# Fitting a nanobody to RsfS

How can a binder cover exposed aromatic and aliphatic side chains while also accommodating the charges beside them? That is the problem posed by this site on RsfS, a ribosomal silencing factor from Bacillota. Every structure and binding outcome here comes from calculation rather than experiment.

Target sequence: MTLKEVIIAAIEEKKGANLTVCDFENQGYIVDAYLIADAPSIRQVAAIVDQIEESVKKAGYTIYRIEGGKESRWILVDCGDVVAHIFQTEERSVYQLERLWADACKQK

Starting nanobody: QVQLVETGGGLVQPGGSLRLSCTASGFTFGASAMTWYRQAPGKQRELVAVIMIRTNLTNYTDSVRGRFTISRDNTKNMVYLQMNSLKPEDTAVYYCNVPGRDSWGQGTQVTVSS

Structure prediction before any mutation:
């Protein structure tokens, strides 16, 4: 499985909602994609991130950094070519991160 | 805990320029993203600009695109918002934030008035 597929599967396994894929292919960036999802509680946000970490490592990919922790409403998981953004649902509506690159982002 | 301090606000005439600074303490090089928001009186806080630190991806809300530039200085752990061609509708308190932070600072007031 590709890195993107591994992370998508991890998000879906923990019932992440409104999964959006932002494709930056050929944009001159060093990242290929953002994956953006939300969950109704900070506990479920953390559970999704834990599953991403476990699945990415099991598949033989590297996690460079996780920004945020158990009390965070927005956690960023940097896996190199793919970056995951996991939000608590209300917090996602404040940031609306995918709107900044609306042409590149499609809900899955 | 990350502590973020916004500075650089002030009173400026329409068409003028200001540069806002977001200084981080307790935060090292490797902040994954930094954002600027603003809140005008009686309105909801809105996103203005974002920079994704490791990838250098930047973006802006449509009303400021082409006029505002977000940038960073990792050596000083600082992020800037250069605001050019300022308009009265840019009047607001400006805030910076990062992933994982749950609270907002005092912000910095920008007033654009003739």
């Amino acid at each position: 499985m590709t890195l993107k597929e591994v992370i998508i599967a991890a998000i879906e396994e923990k019932k992440g909602a409104n999964l959006t894929v932002c494709d930056f292919e050929n944009q001159g960036y060093i990242v290929d994609a953002y994956l953006i999802a939300d969950a109704p509680s900070i506990r479920q946000v953390a559970a999704i991130v834990d599953q991403i970490e476990e699945s990415v490592k099991k598949a033989g990919y590297t996690i460079y950094r996780i920004e945020g922790g158990k009390e965070s409403r927005w956690i960023l998981v940097d896996c190199g070519d793919v970056v995951a953004h996991i939000f608590q649902t209300e917090e996602r509506s404040v940031y609306q991160l995918e709107r900044l690159w609306a042409d590149a982002c499609k809900q899955k | 805990q990350v502590q973020l301090v916004e500075t650089g606000g002030g009173l400026v005439q329409p068409g003028g320029s200001l540069r806002l600074s977001c200084t981080a303490s307790g935060f090292t090089f490797g902040a994954s993203a930094m954002t600027w928001y603003r809140q005008a009186p009686g309105k909801q806080r809105e996103l203005v600009a974002v920079i994704m630190i490791r990838t250098n991806l930047t973006n802006y809300t449509d009303s400021v695109r082409g006029r505002f530039t977000i940038s960073r200085d990792n050596t000083k752990n600082m992020v800037y918002l250069q605001m050019n061609s300022l308009k009265p509708e840019d009047t607001a308190v400006y805030y910076c934030n990062v992933p994982g932070r749950d609270s907002w600072g005092q912000g910095t007031q920008v007033t654009v008035s003739s």

Numbering runs sequentially along each chain, without an antibody scheme. Swaps are always in the binder, and the contact partners named for a binder residue are always the target's. Each variant is built from the current lead, initially the starting nanobody, and its swaps carry forward only if it scores higher.

## CDR1 and its neighbors across the target's strands

Variant 1. What do G30Y, S32R and V50I do together? The G30 backbone hydrogen-bonds to target R65, S32 hydrogen-bonds to E67, and V50 rests against L100 and W101.

Prediction: The variant scores far below the starting design. No reliable bound arrangement emerges, so contacts cannot show which swap is responsible.

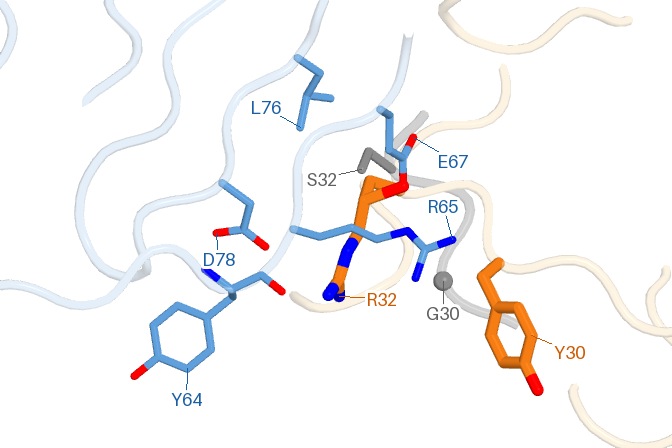
S32R and G30Y near target R65, E67 and D78, with old side chains gray, new ones orange and target residues blue. In every panel, a dashed line is a polar contact in that particular model; the description keeps to bonds found in a majority of the models.

Variant 2. How does the combination of A31S, T55S and P99M fare? A31 grazes target R65 and E67, T55 meets I30 and V31, and P99 lies against W74 and L76.

Prediction: It is strongly disfavored by the calculation, which finds no dependable complex. Losing proline may loosen CDR3, though that swap is not tested alone.

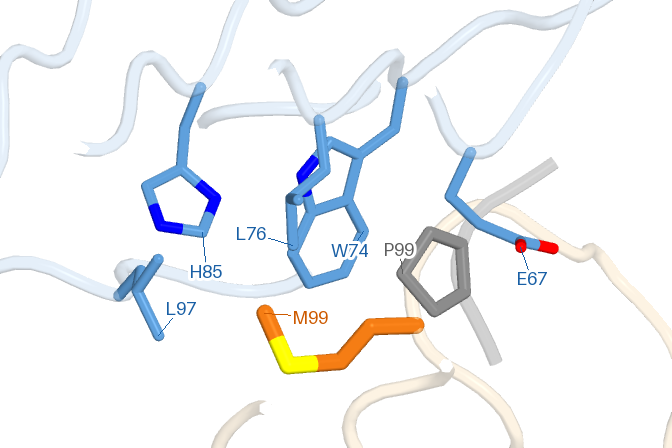
P99M beside target W74, L76 and H85.

Variant 3. What follows from A33F with N59G? A33 touches target W74, while N59 contacts L100 and W101 and hydrogen-bonds to the L100 backbone.

Prediction: Predicted affinity is much higher, and this becomes the current lead. F33 reaches Y34, W74, L76, H85 and L97, plausibly filling a largely hydrophobic space that alanine leaves open. G59 makes little contact, but neighboring binder T58 gains a backbone hydrogen bond to W101. Either swap could contribute.

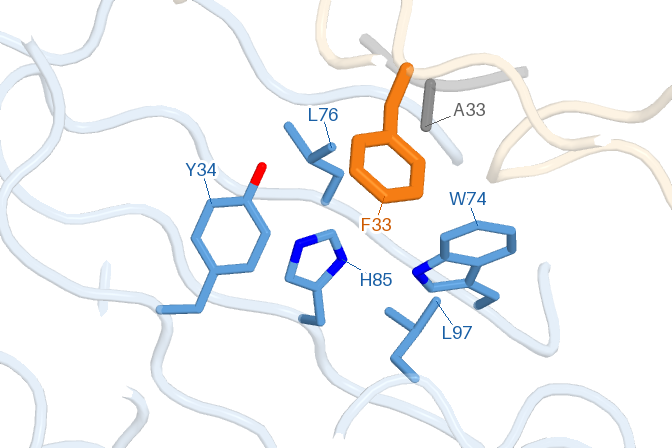
A33F among target Y34, W74, L76, H85 and L97.

## CDR3 and the strand at target W74

Variant 4. What happens with V98P, P99G and G100Y? V98 brushes target W74, P99 contacts W74 and L76, and the G100 backbone hydrogen-bonds to S72 and W74.

Prediction: This is a far poorer predicted binder, with no trustworthy placement. Moving proline and glycine probably changes the shapes the loop can adopt.

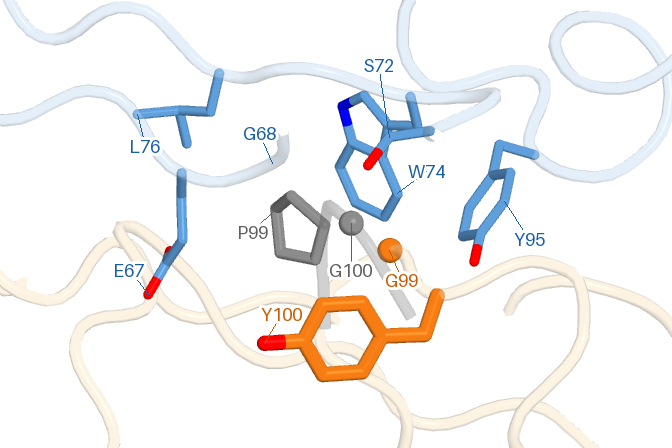
P99G and G100Y, overlaid on the earlier pose near target S72, W74 and L76.

Variant 5. How do F33V and G100E compare with the current lead? F33 sits among target Y34, W74, L76, H85 and L97, and G100 makes its backbone bonds to S72 and W74.

Prediction: The pair scores far below it. V33 keeps only W74, and E100 lies against E67, another acid. Lost hydrophobic contact and charge repulsion are both likely costs.

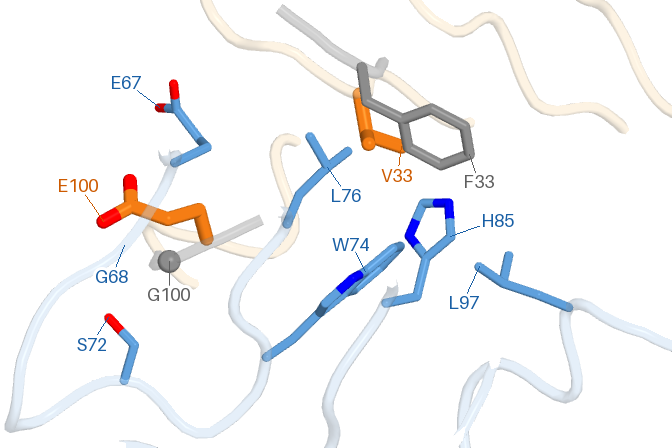
F33V and G100E with target E67, W74, L76 and H85.

## The aromatic patch and the charged rim

Variant 6. What is the effect of A31E and L57F? A31 now rests on target R65, while L57 meets F24, Y29, V31, Y34 and W101.

Prediction: The variant is predicted to bind better and becomes the current lead. E31 adds a backbone hydrogen bond to R65, and F57 keeps leucine's partners. A ring may fit this aromatic patch more fully, and an acid should suit the nearby arginine.

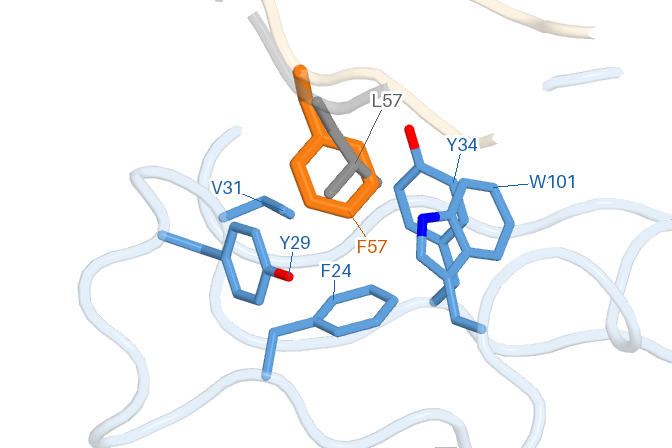
L57F amid target F24, Y29, V31, Y34 and W101.

Variant 7. Where do E31Q, S32E and G100D leave the design? E31 contacts target R65, S32 skims R65 and E67, and G100 bonds through its backbone to S72 and W74.

Prediction: Predicted affinity is far lower. Q31 nearly loses R65. E32 reaches it but also approaches acidic D78, while D100 bonds to S72 without the W74 backbone link. Repulsion and the missing link probably outweigh the new contacts.

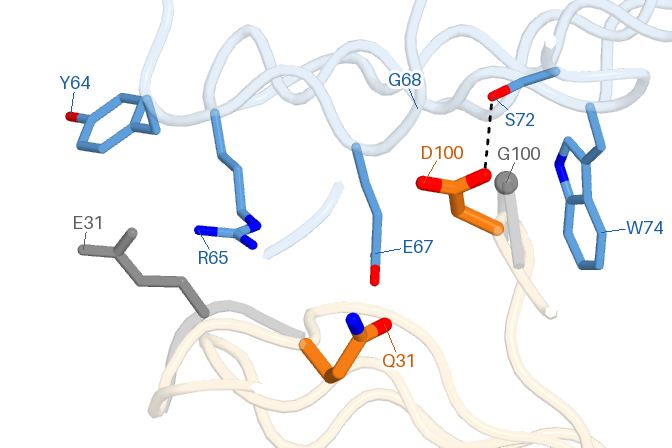
G100D and E31Q near target R65, E67, S72 and W74.

Variant 8. What comes of R54Y with G100E? R54 lies against target Y64 and forms a salt bridge with D78, while the G100 backbone engages S72 and W74.

Prediction: The calculation strongly disfavors the pair and cannot place the binder reliably. Removing a salt bridge while putting an acid near target E67 is a plausible cause.

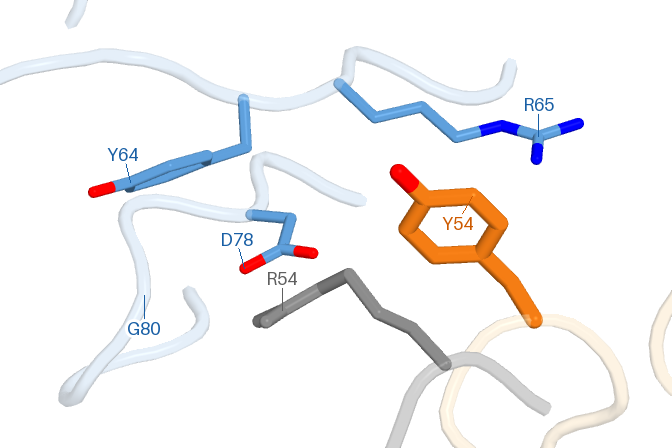
R54Y beside target Y64, R65, D78 and G80.

Variant 9. How do T55I, N97T and G100Q perform? T55 touches target I30, N97 has no steady partner, and G100 hydrogen-bonds to S72 and W74.

Prediction: The variant scores above the current lead and replaces it. I55 covers I30 and V31, while T97 still lacks steady contact. Q100 loses the W74 backbone bond but keeps the one to S72 and lies along E67, W74, I75 and L76. Binder R101 gains a salt bridge to E67, although it also nears positive target R65. Isoleucine probably suits its nonpolar neighbors, and glutamine may offer glutamate's reach without its charge.

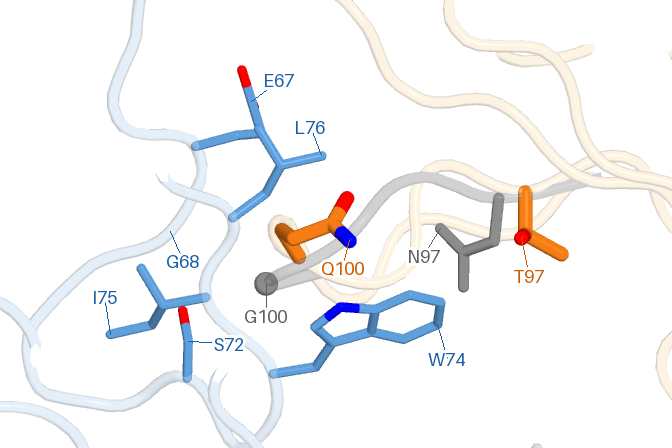
G100Q and N97T with target E67, S72, W74, I75 and L76.

## CDR1 and CDR2 around target R65, D78 and W101

Variant 10. What do M52I and G59F bring? M52 contacts target Y34, D78 and V83, while G59 only grazes L100 and W101.

Prediction: The variant is predicted to bind far worse, and its position is uncertain. A ring at 59 might crowd the target, and branched isoleucine may fit less well than flexible methionine.

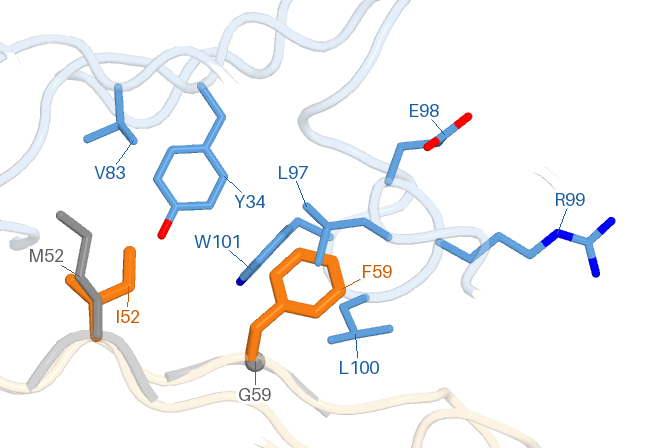
G59F and M52I, overlaid on the earlier pose near target Y34, V83, L100 and W101.

Variant 11. How does E31V with F33V turn out? In the current lead, E31 forms a salt bridge with target R65, and F33 contacts W74, L76 and H85.

Prediction: It is a much poorer predicted binder. V31 loses the bridge and V33 reaches only W74, suggesting that valine supplies neither the charge nor the bulk these positions use.

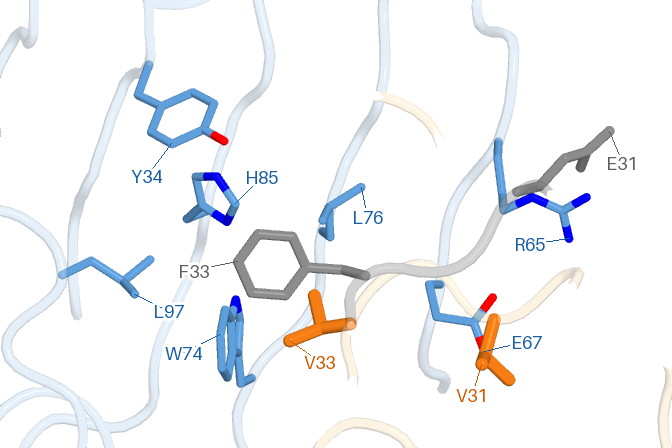
F33V and E31V near target R65, W74, L76 and H85.

Variant 12. What if E31V accompanies M52I? E31 pairs with target R65, and M52 spans Y34, D78 and V83.

Prediction: Predicted affinity is lower. V31 touches R65 without a salt bridge, and I52 loses D78. The drop is smaller than in variants 10 and 11, which suggests that G59F and F33V add costs of their own there.

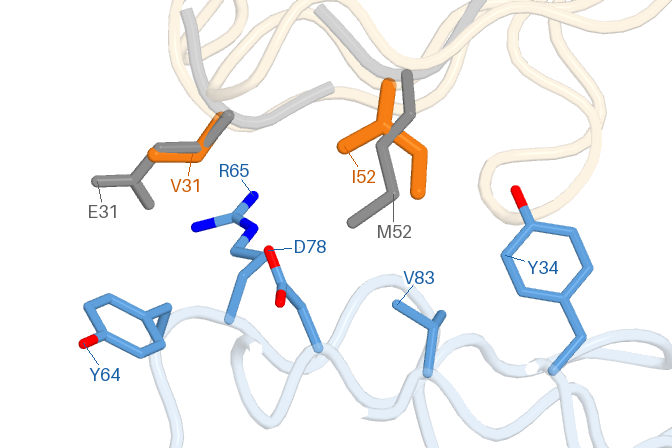
M52I and E31V with target Y34, R65, D78 and V83.

Variant 13. What results from V50M, R54Y and F57P? V50 meets target L100 and W101, R54 pairs with D78, and F57 occupies the aromatic patch.

Prediction: The result scores far below the current lead. M50 adds L97, but Y54 loses the salt bridge, P57 gives up V31 and Y34, and binder M52 loses its partners too. Proline may distort CDR2 just as the loop loses a charged anchor.

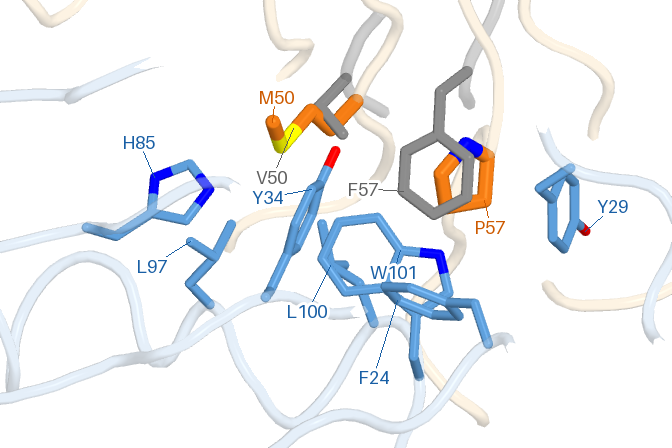
F57P and V50M among target F24, Y29, L97, L100 and W101.

Variant 14. How does the interface respond to F57Y and G59Y? F57 contacts target F24, Y29, V31, Y34 and W101, while G59 sits lightly beside L100 and W101.

Prediction: The pair is heavily disfavored by the calculation, with no convincing complex. Bulk at 59 is again a suspect, though burying a hydroxyl at 57 could also be costly.

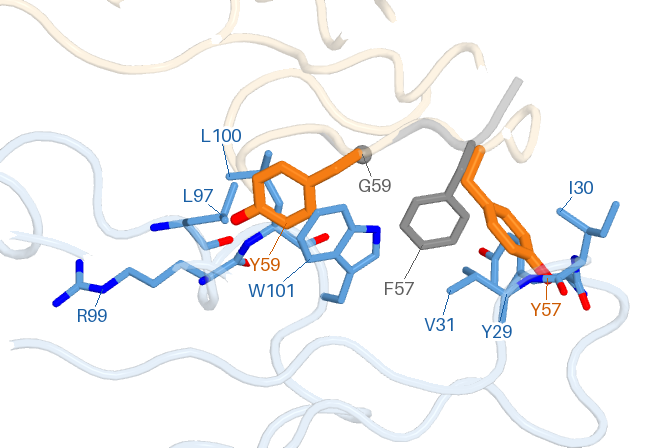
F57Y and G59Y, overlaid on the earlier pose near target Y29, V31, L100 and W101.

## The surface from target F24 to W74

Variant 15. What do F57N, P99F and R101V change? F57 sits in the aromatic patch, P99 touches target W74 and Y95, and R101 pairs with E67 near target R65.

Prediction: Predicted affinity falls steeply. N57 hydrogen-bonds to Y34 and W101 but leaves F24 and V31, and V101 has no steady partner. F99 spreads over E67, W74, I75 and L76, while binder Q100 loses S72, W74 and L76. The new ring seems to displace existing contacts.

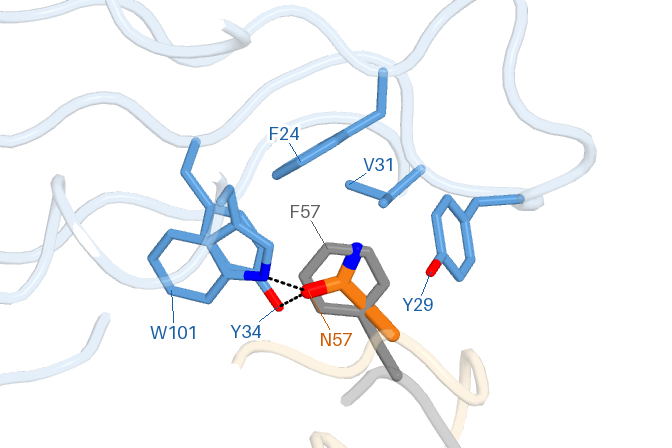
F57N beside target F24, Y29, V31, Y34 and W101.

Variant 16. What happens when F33A and F57L restore two starting residues? F33 meets target W74, L76 and H85, and F57 covers the aromatic patch.

Prediction: The variant is predicted to bind worse. A33 retains only W74, and L57 only F24 and W101. Binder I55 picks up F24 and Y29, but apparently cannot make up for both rings.

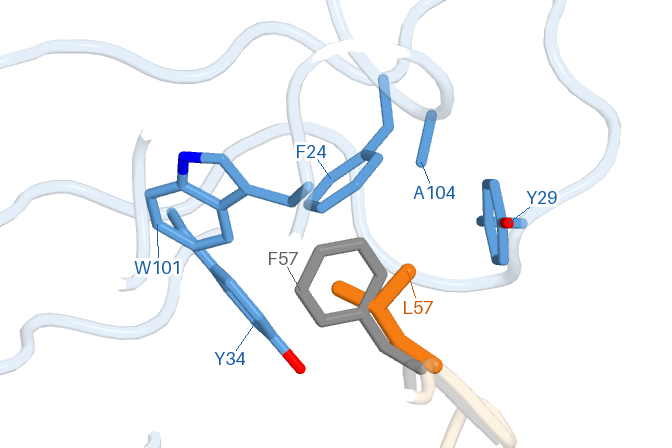
F57L near target F24, Y29 and W101, with the old binder overlaid on the new pose.

Variant 17. How do E31L, M52L and F57L fare? E31 pairs with target R65, M52 contacts Y34, D78 and V83, and F57 lies in the aromatic patch.

Prediction: This is a poorer predicted binder. L57 keeps all the ring's partners, but L31 cannot form the salt bridge and L52 scarcely reaches methionine's neighbors. With variant 12, this suggests that hydrophobicity alone is not enough at 31 and 52, though neither is isolated.

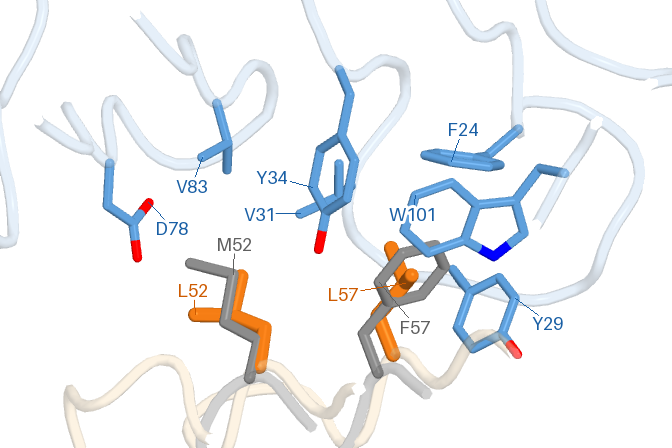
F57L and M52L with target F24, Y34, D78, V83 and W101.

Variant 18. What is the outcome of R54F and Q100F? R54 contacts target Y64 and D78, while Q100 lies along E67, W74, I75 and L76 and hydrogen-bonds to S72.

Prediction: The calculation strongly disfavors it. F100 keeps glutamine's packing partners but loses the S72 bond, and F54 finds no steady contact. The salt bridges from binder positions 54 and 31 both disappear, a likely part of the penalty.

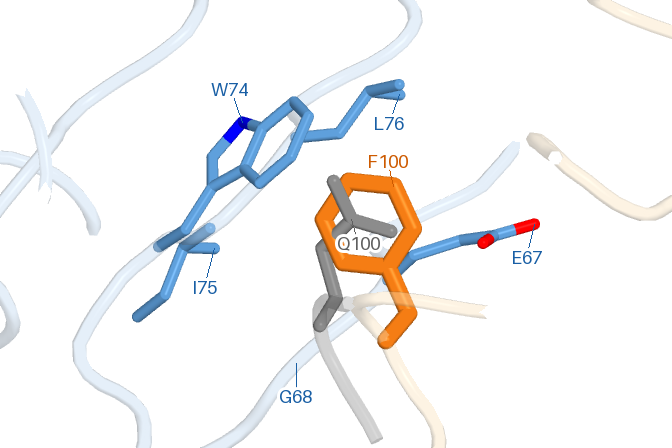
Q100F against target E67, W74, I75 and L76.

Variant 19. What do R54Q, I55V and F57Y do? R54 pairs with target D78, I55 covers I30 and V31, and F57 rests in the aromatic patch.

Prediction: The variant scores far below the current lead, with no reliable structure to explain why. Losing the charge at 54 is a plausible factor, shared with variants 8, 13 and 18.

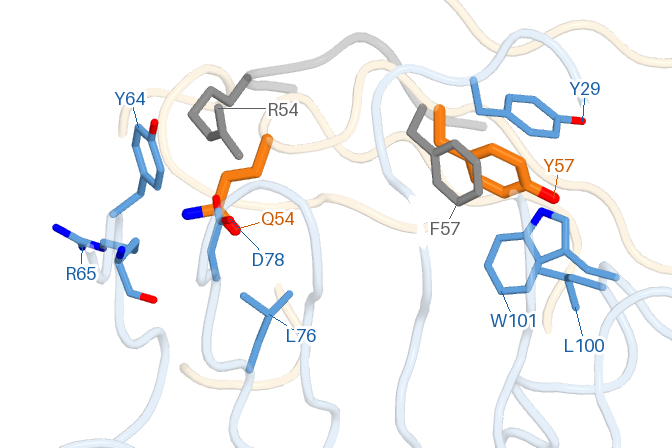
F57Y and R54Q, overlaid on the earlier pose near target Y29, Y64, D78 and W101.

## The whole interface

The best design is variant 9, which scores far above the start and carries A31E, A33F, T55I, L57F, N59G, N97T and G100Q.

Its sequence: QVQLVETGGGLVQPGGSLRLSCTASGFTFGESFMTWYRQAPGKQRELVAVIMIRINFTGYTDSVRGRFTISRDNTKNMVYLQMNSLKPEDTAVYYCTVPQRDSWGQGTQVTVSS

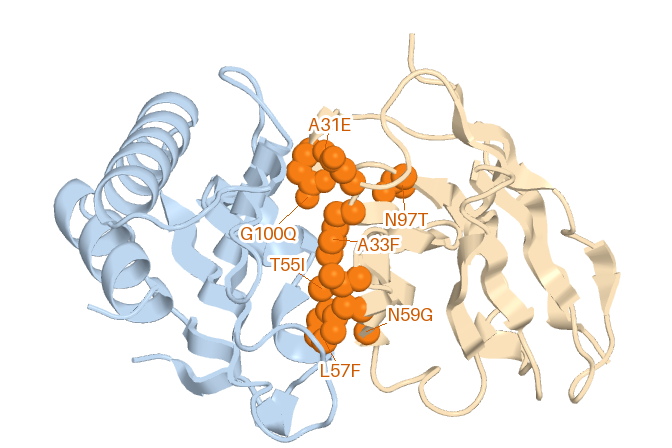
The final complex, with the target pale blue, the binder pale orange and side chains that differ from the start as orange spheres.

The predictions favor well-fitted hydrophobic side chains bordered by complementary charges, although swaps always come in groups and individual roles remain inferences. Phenylalanine suits binder position 33, against target W74, L76 and H85, and position 57, in the aromatic patch. Flexible M52 and aliphatic I55 extend the coverage, supported by L47, V50 and P99. At the rim, the calculation favors an acid at 31 for target R65 and arginine at 54 for target D78, while binder R101 pairs with target E67 and neutral Q100 lies along the W74 strand.

The features to avoid are those that recur in poorer predicted binders: small side chains at 33, branched replacements at 52, neutral residues at 54, polar groups at 57, large rings at 59 and acids at 100.